Interviewer: What surface does the binder cover?

Designer: A largely helical patch, with neighbouring loops, on a STAS domain-containing protein from Nocardia. The binder is a nanobody. Every structure and outcome discussed here is computed, not measured.

Interviewer: The target sequence is: MSATAALHHADELRRHEERTSHSSRMWSAYSNERANYVIARVEGELDAALDGDFKTLLARCRSGGCPVVILDLRATTFMGIRAAAALAAAKTRAWHEGTELRVVSGRKEVERVLEVAGVRPLFRYYPTMRAALQD

The starting nanobody is: EVQLVESGGGLVQPGRSLTLSCAASGFTVSSYNMGWYRQAPGKQRELVAAIELSFTSYADSVKGRFTISRDNAKNSIYLQMNSLRPEDTALYYCAAGKSSPRERYWGQGTQVTVSS

In silico complex, binder last:
Amino acid sequence: MSATAALHHADELRRHEERTSHSSRMWSAYSNERANYVIARVEGELDAALDGDFKTLLARCRSGGCPVVILDLRATTFMGIRAAAALAAAKTRAWHEGTELRVVSGRKEVERVLEVAGVRPLFRYYPTMRAALQD
Amino acid sequence: EVQLVESGGGLVQPGRSLTLSCAASGFTVSSYNMGWYRQAPGKQRELVAAIELSFTSYADSVKGRFTISRDNAKNSIYLQMNSLRPEDTALYYCAAGKSSPRERYWGQGTQVTVSS
């Protein structure tokens, strides 16, 4: 399955995810087992109120058995320092468990938080979802 | 060429301490995901501790007893092992990688034996 087809199929699965959490409407997760990817898209603000939910999202993505997890932050308008730290911890743990965590980020406010938190160097820069899928 | 060379293993009594070293060449340890693994006879290799930038992680069985650290000037990582127990007996490996978990480099290992 091509990266484009996997993304379209993953988007089709989006509507079946994460309806039980108060904050689940801020993100969606979908997977395509044939493409071996999980894509989690986060929209809006990742502030302190969502720290627990964000850690839970990362743990679910990590434990799914897929070799690649892509966190799409292009629509994230704010990220708190603790969310950035949680992302770093998740990346390190996932790598040792056989899962590569990739991040797509395009907003300068979020990129600045990743840099200030010391997290930016952990991740290869992916400006588009296509780049992250094709790598 | 990437190389990882472990040192510092040996025979120690239970309750004692030991420091392992891993000297890296061919890449900069500060930009890599680095880890210590161990493998006891007849068991699978397991992660003991990991470090990437300022972020660390530990296996539950060693939390509070072991500490991973990095010295960028010496391009090395270390594992400080305190309160050693017989079940810590294993061949300890240094590992490194950056993006793909399948692109992982390994050292040859250093043996730690606790009262055997």

Numbering runs sequentially along each chain, not by an antibody scheme. Each design is compared with the template, the best design so far. What does Lys98Arg in CDR3 do?

Designer: It is predicted to be harmless, but brings no gain and is not kept. Lysine only grazes target Lys91 and Trp95. Arginine adds a backbone hydrogen bond to Trp95, apparently worth little.

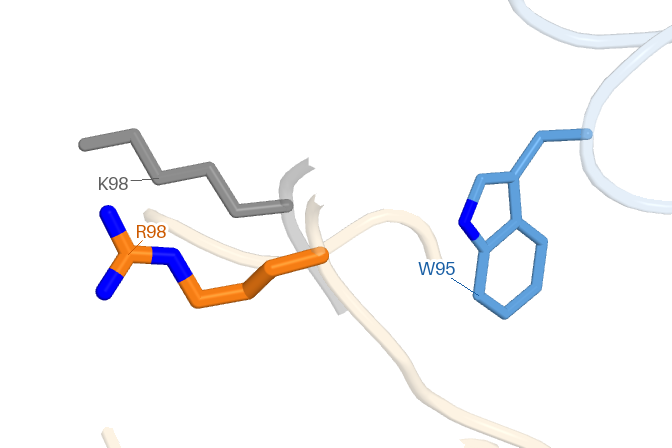
Lys98Arg near target Trp95, with the old side chain gray, the new one orange and the target's residues blue. Each close-up shows one of several predicted models, with close polar atoms joined by dashes; the text follows the consensus of the predictions, so the two can differ.

Interviewer: And Asn33Gln in CDR1?

Designer: Predicted binding is about the same, so the template stays. Asparagine touches target Trp95 and hydrogen-bonds to His96. The longer glutamine keeps only the Trp95 contact, and binder Glu52 loses its hydrogen bond to target Thr92. Neither bond seems essential.

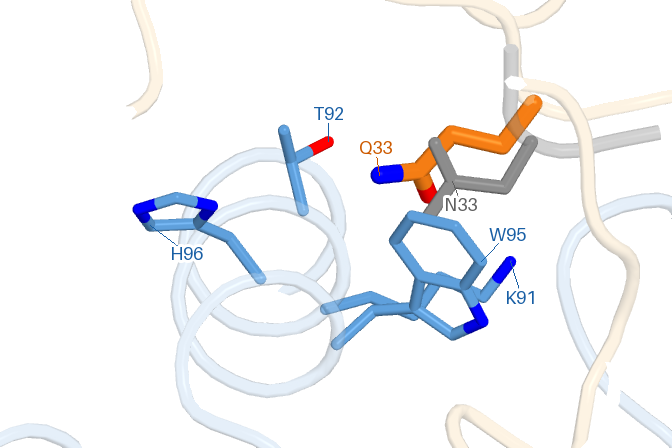
Asn33Gln with target Thr92, Trp95 and His96.

Interviewer: What about Phe55Tyr in CDR2?

Designer: The predicted effect is neutral, and phenylalanine remains. Both rings lie against target Ala88, Val119 and Leu122, a hydrophobic patch. The added hydroxyl bonds to the backbone of target Ala117, perhaps only repaying the cost of leaving water.

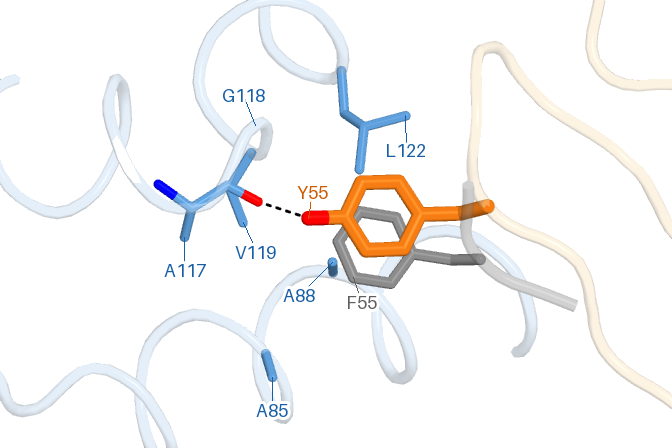
Phe55Tyr with target Ala88, Ala117, Val119 and Leu122.

Interviewer: How does Arg104Phe in CDR3 fare?

Designer: This design is expected to be a much weaker binder and is dropped. Arginine rests against target Trp95 and hydrogen-bonds to its backbone. Phenylalanine's side chain cannot donate that bond, which may be why no reliable complex emerges.

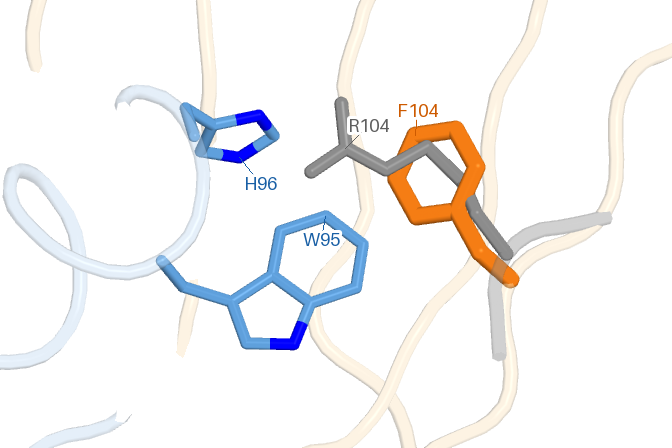
Arg104Phe laid onto the template's pose, near target Trp95 and His96.

Interviewer: What happens with Gly97Phe, also in CDR3?

Designer: The modelled interaction gets far weaker, so glycine stays. It only brushes target Trp95, but with phenylalanine the binder's placement becomes uncertain. The loop may need glycine's small size or backbone freedom.

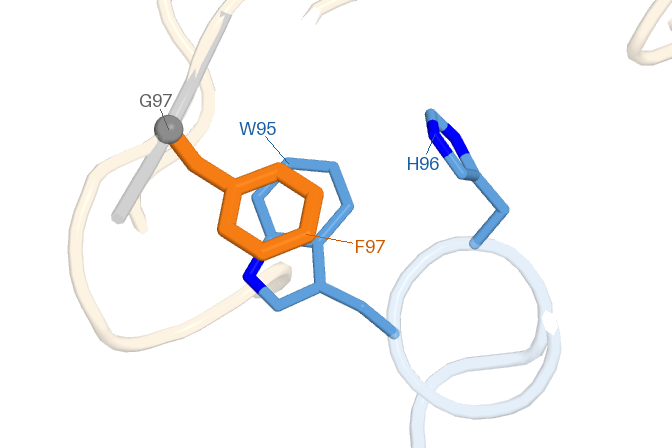
Gly97Phe laid onto the template's pose, beside target Trp95 and His96.

Interviewer: And Arg104Trp?

Designer: It is predicted to be very harmful and is discarded. No dependable arrangement replaces arginine's hold on target Trp95. Tryptophan can donate a hydrogen bond, so the two aromatic substitutions together suggest that arginine's reach, flexibility or charge matters.

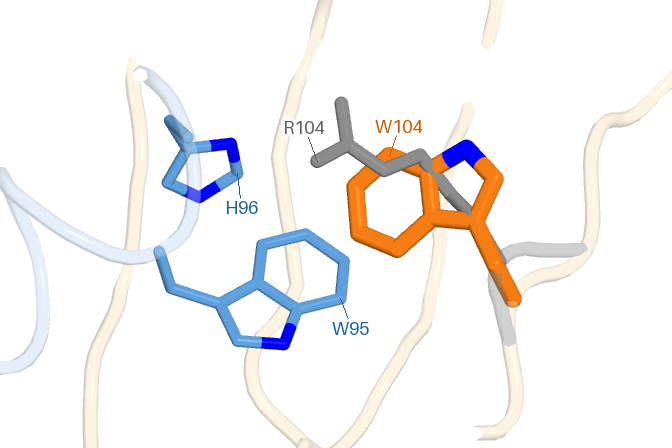
Arg104Trp laid onto the template's pose, with target Trp95 and His96.

Interviewer: What does Ser99Asp in CDR3 do?

Designer: It is predicted to boost binding, and this design becomes the template. Aspartate keeps serine's backbone hydrogen bond to target Trp95 and adds a salt bridge with target Arg124. Gaining a charge pair without giving up the old bond probably explains the improvement.

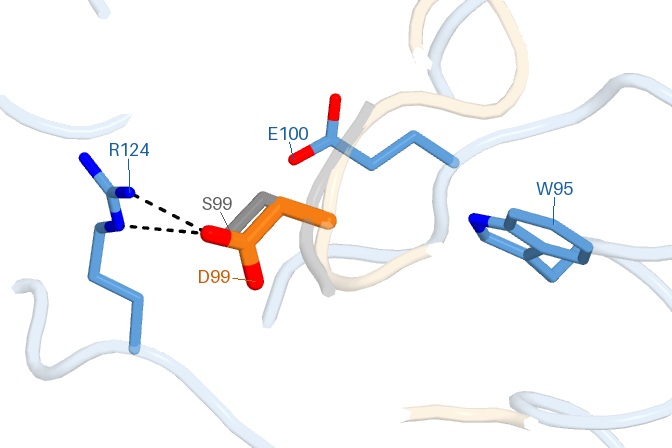
Ser99Asp with target Trp95, Glu100 and Arg124.

Interviewer: How about Ala50Glu in CDR2?

Designer: The predicted effect is strongly negative, so alanine stays. Its methyl group sits against target His96, whereas the glutamate design finds no convincing fit. A long, charged side chain may be hard to accommodate there.

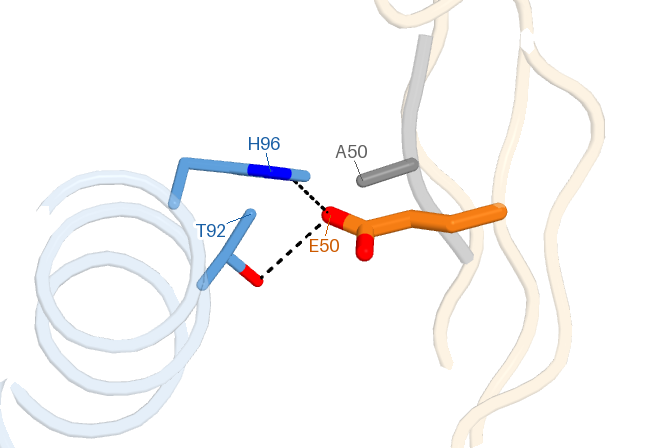
Ala50Glu with target Thr92 and His96.

Interviewer: And Phe55Trp?

Designer: The modelled interaction hardly changes in strength, and the substitution is not kept. Tryptophan retains target Ala88, Val119 and Leu122 while trading Gly118 for Ala85. This patch seems to accept all three aromatic rings without rewarding extra size.

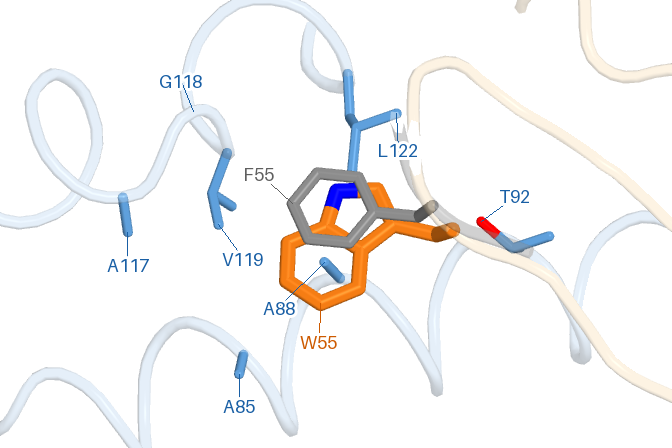
Phe55Trp with target Ala85, Ala88, Gly118, Val119 and Leu122.

Interviewer: What about Asn33Tyr in CDR1 together with Pro101Leu in CDR3?

Designer: The pair is predicted to diminish binding sharply, and neither is kept. In the template, Asn33 meets target Trp95 and His96, while Pro101 lies against target Trp95 and Gly98 through Glu100. The new design cannot be placed reliably. Added bulk or lost loop rigidity could be responsible, but this design cannot separate them.

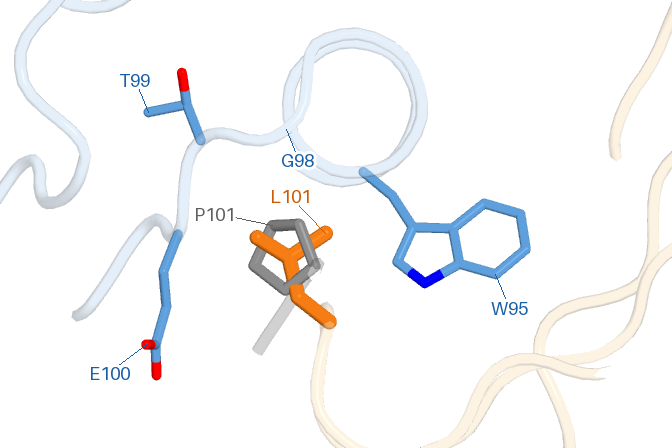
Pro101Leu with target Trp95, Gly98, Thr99 and Glu100.

Interviewer: What comes of Glu52Val in CDR2?

Designer: The design is expected to be a stronger binder and becomes the template. Glutamate has a salt bridge with target Lys91 and a hydrogen bond to Thr92. Valine gives up both and nestles against target Thr92 and Leu122. A compact nonpolar group may suit this spot better than a charge that must shed water.

Other contacts move too. Binder Met34 gains a backbone hydrogen bond to target His96 as binder Asn33 lets go of it, and binder Ser57 meets target Arg93. The backbone bond to target Trp95 passes from binder Asp99 to Ser100.

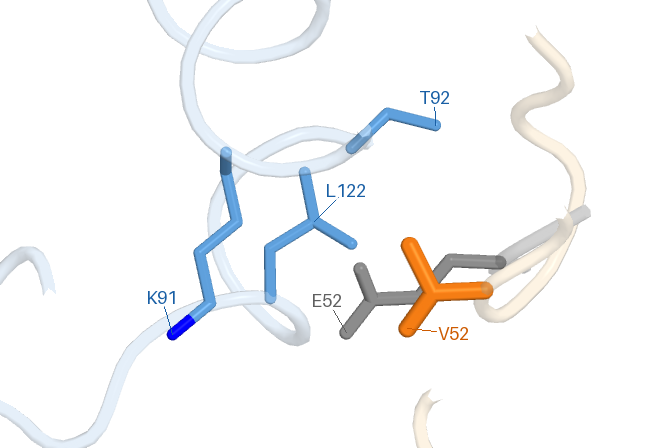
Glu52Val with target Lys91, Thr92 and Leu122.

Interviewer: And Asn33Asp?

Designer: The modelled interaction gets much weaker, so asparagine stays. It touches target Trp95 in this template, while aspartate leaves the complex poorly defined. The two are nearly the same size, which points to the negative charge or the lost amide donor.

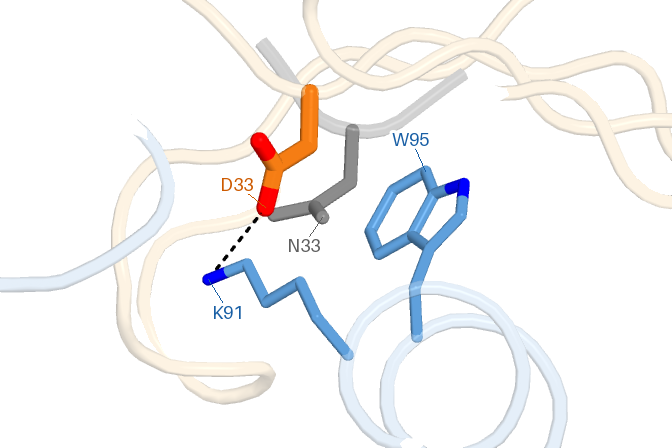
Asn33Asp with target Lys91 and Trp95.

Interviewer: How do Thr56Asn in CDR2 and Glu103Ile in CDR3 fare together?

Designer: The predicted effect is positive, and both enter the template. Position 56 only skims target Thr92 before and after. Glu103 scarcely reaches target Trp95, but isoleucine settles against it, a plausible hydrophobic gain.

The whole binder also shifts. Its Asn33 now touches target Leu122 and bonds to that residue's backbone, and framework Leu47 meets target Trp95. Binder Met34 and Tyr37 lose their bonds to target His96. Neither substitution can take the credit alone.

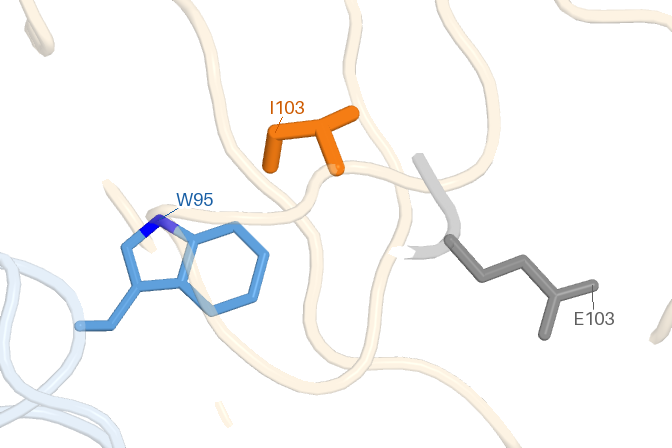
Glu103Ile beside target Trp95, with the old binder laid onto the new pose.

Interviewer: What about Val52Glu with Lys98Arg?

Designer: Together they are predicted to be very harmful, and the template stands. Val52 contacts target Ala88, Lys91 and Thr92. Binder Lys98 now hydrogen-bonds with target Lys91 and Pro121 and lies along Leu122 and Arg124. With both replaced, no trustworthy complex appears. Glutamate was already the poorer choice at 52, but arginine's earlier neutrality may not hold now that position 98 is so engaged.

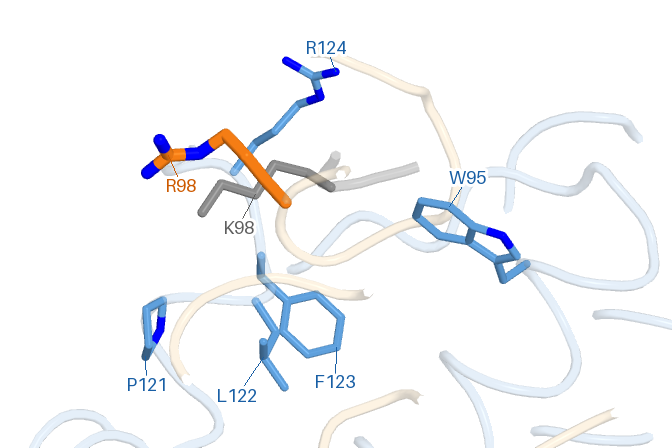
Lys98Arg laid onto the template's pose, near target Pro121, Leu122 and Arg124.

Interviewer: And Asn33Tyr alone?

Designer: It is predicted to diminish binding greatly and is dropped. Asparagine fits against target Trp95 and Leu122, bonding to the latter's backbone, while tyrosine leaves the binder without a clear position. With glutamine tolerated earlier and aspartate not, the site seems to prefer a modest, neutral amide. Tyrosine might also account for the earlier paired result, though the template differs.

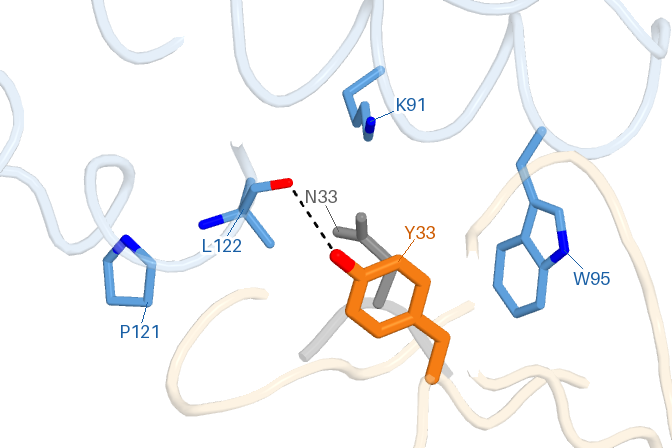
Asn33Tyr with target Trp95, Pro121 and Leu122.

Interviewer: What does Val52Leu do?

Designer: This design is expected to be a weaker binder, so valine stays. Leucine keeps target Lys91 and Thr92 but exchanges Ala88 for Trp95. Binder Leu53 moves from target Ala88 to Gly118, binder Phe55 loses target Ala85, and binder Tyr58 loses its backbone bond to target His96. The longer side chain probably nudges CDR2 out of place.

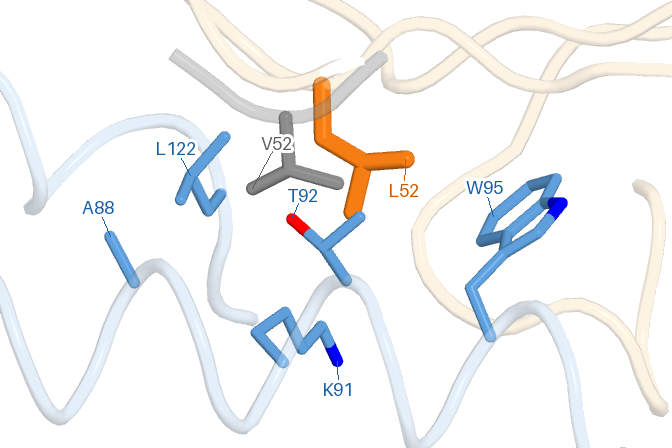
Val52Leu with target Ala88, Lys91, Thr92 and Trp95.

Interviewer: How about Asp99Gly?

Designer: The predicted effect is strongly negative, and aspartate is retained. It now forms salt bridges with target Lys91 and Arg124 and bonds to the backbone of Leu101, despite the like charge of target Glu100 nearby. Glycine yields no credible complex, presumably because it removes these links and loosens the loop.

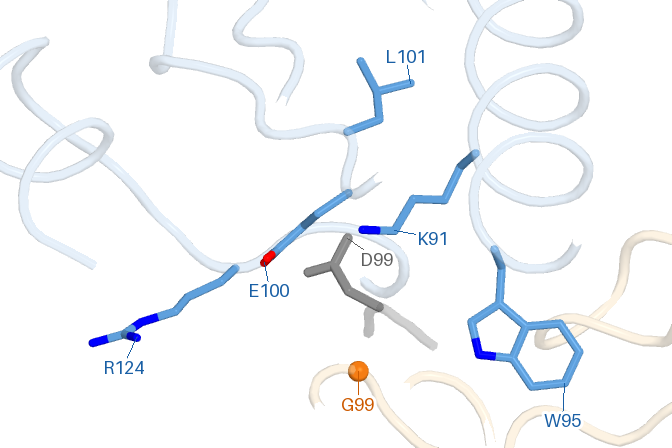
Asp99Gly with target Lys91, Glu100, Leu101 and Arg124.

Interviewer: And Ser57His in CDR2?

Designer: The modelled interaction gets far weaker, so serine stays. It sits against target His96, and with histidine the docking is unresolved. Crowding is possible, but the contacts do not establish a cause.

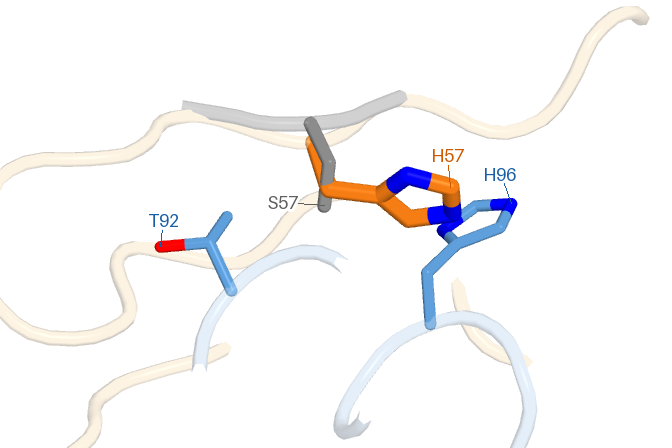
Ser57His laid onto the template's pose, near target Thr92 and His96.

Interviewer: Which design is best overall?

Designer: The one carrying Glu52Val, Thr56Asn, Ser99Asp and Glu103Ile. It is expected to be a much stronger binder than the start, and its predicted interface is moderately confident.

Its sequence is: EVQLVESGGGLVQPGRSLTLSCAASGFTVSSYNMGWYRQAPGKQRELVAAIVLSFNSYADSVKGRFTISRDNAKNSIYLQMNSLRPEDTALYYCAAGKDSPRIRYWGQGTQVTVSS

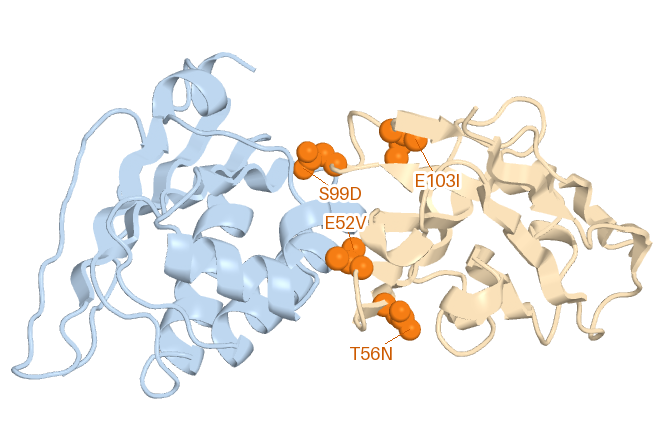
The whole final complex, with the target pale blue, the binder pale orange and the side chains that differ from the start as orange spheres.

Interviewer: What does this target want from a binder?

Designer: The predictions favor surrounding target Trp95, here with nonpolar Leu47, Ala50 and Ile103 and polar Asn33, Tyr37 and Ser100. Along the target helix from Ala85 to Thr92, they favor a compact valine at binder position 52 and an aromatic ring at 55, where ring type made little difference in earlier templates.

In CDR3 they favor complementary charges. Binder Asp99 pairs with target Lys91 and Arg124, supported by backbone-mediated bonds from binder Lys98. Binder Arg102, never varied, pairs with target Glu100 and Asp135.

They also favor keeping a neutral amide at binder position 33, small residues at 50, 57 and 97, and arginine at 104, though that arginine was examined only before the shift. They disfavor aspartate or tyrosine at 33, glutamate or leucine at 52, glycine at 99, aromatic rings at 104, and bulk at the small positions.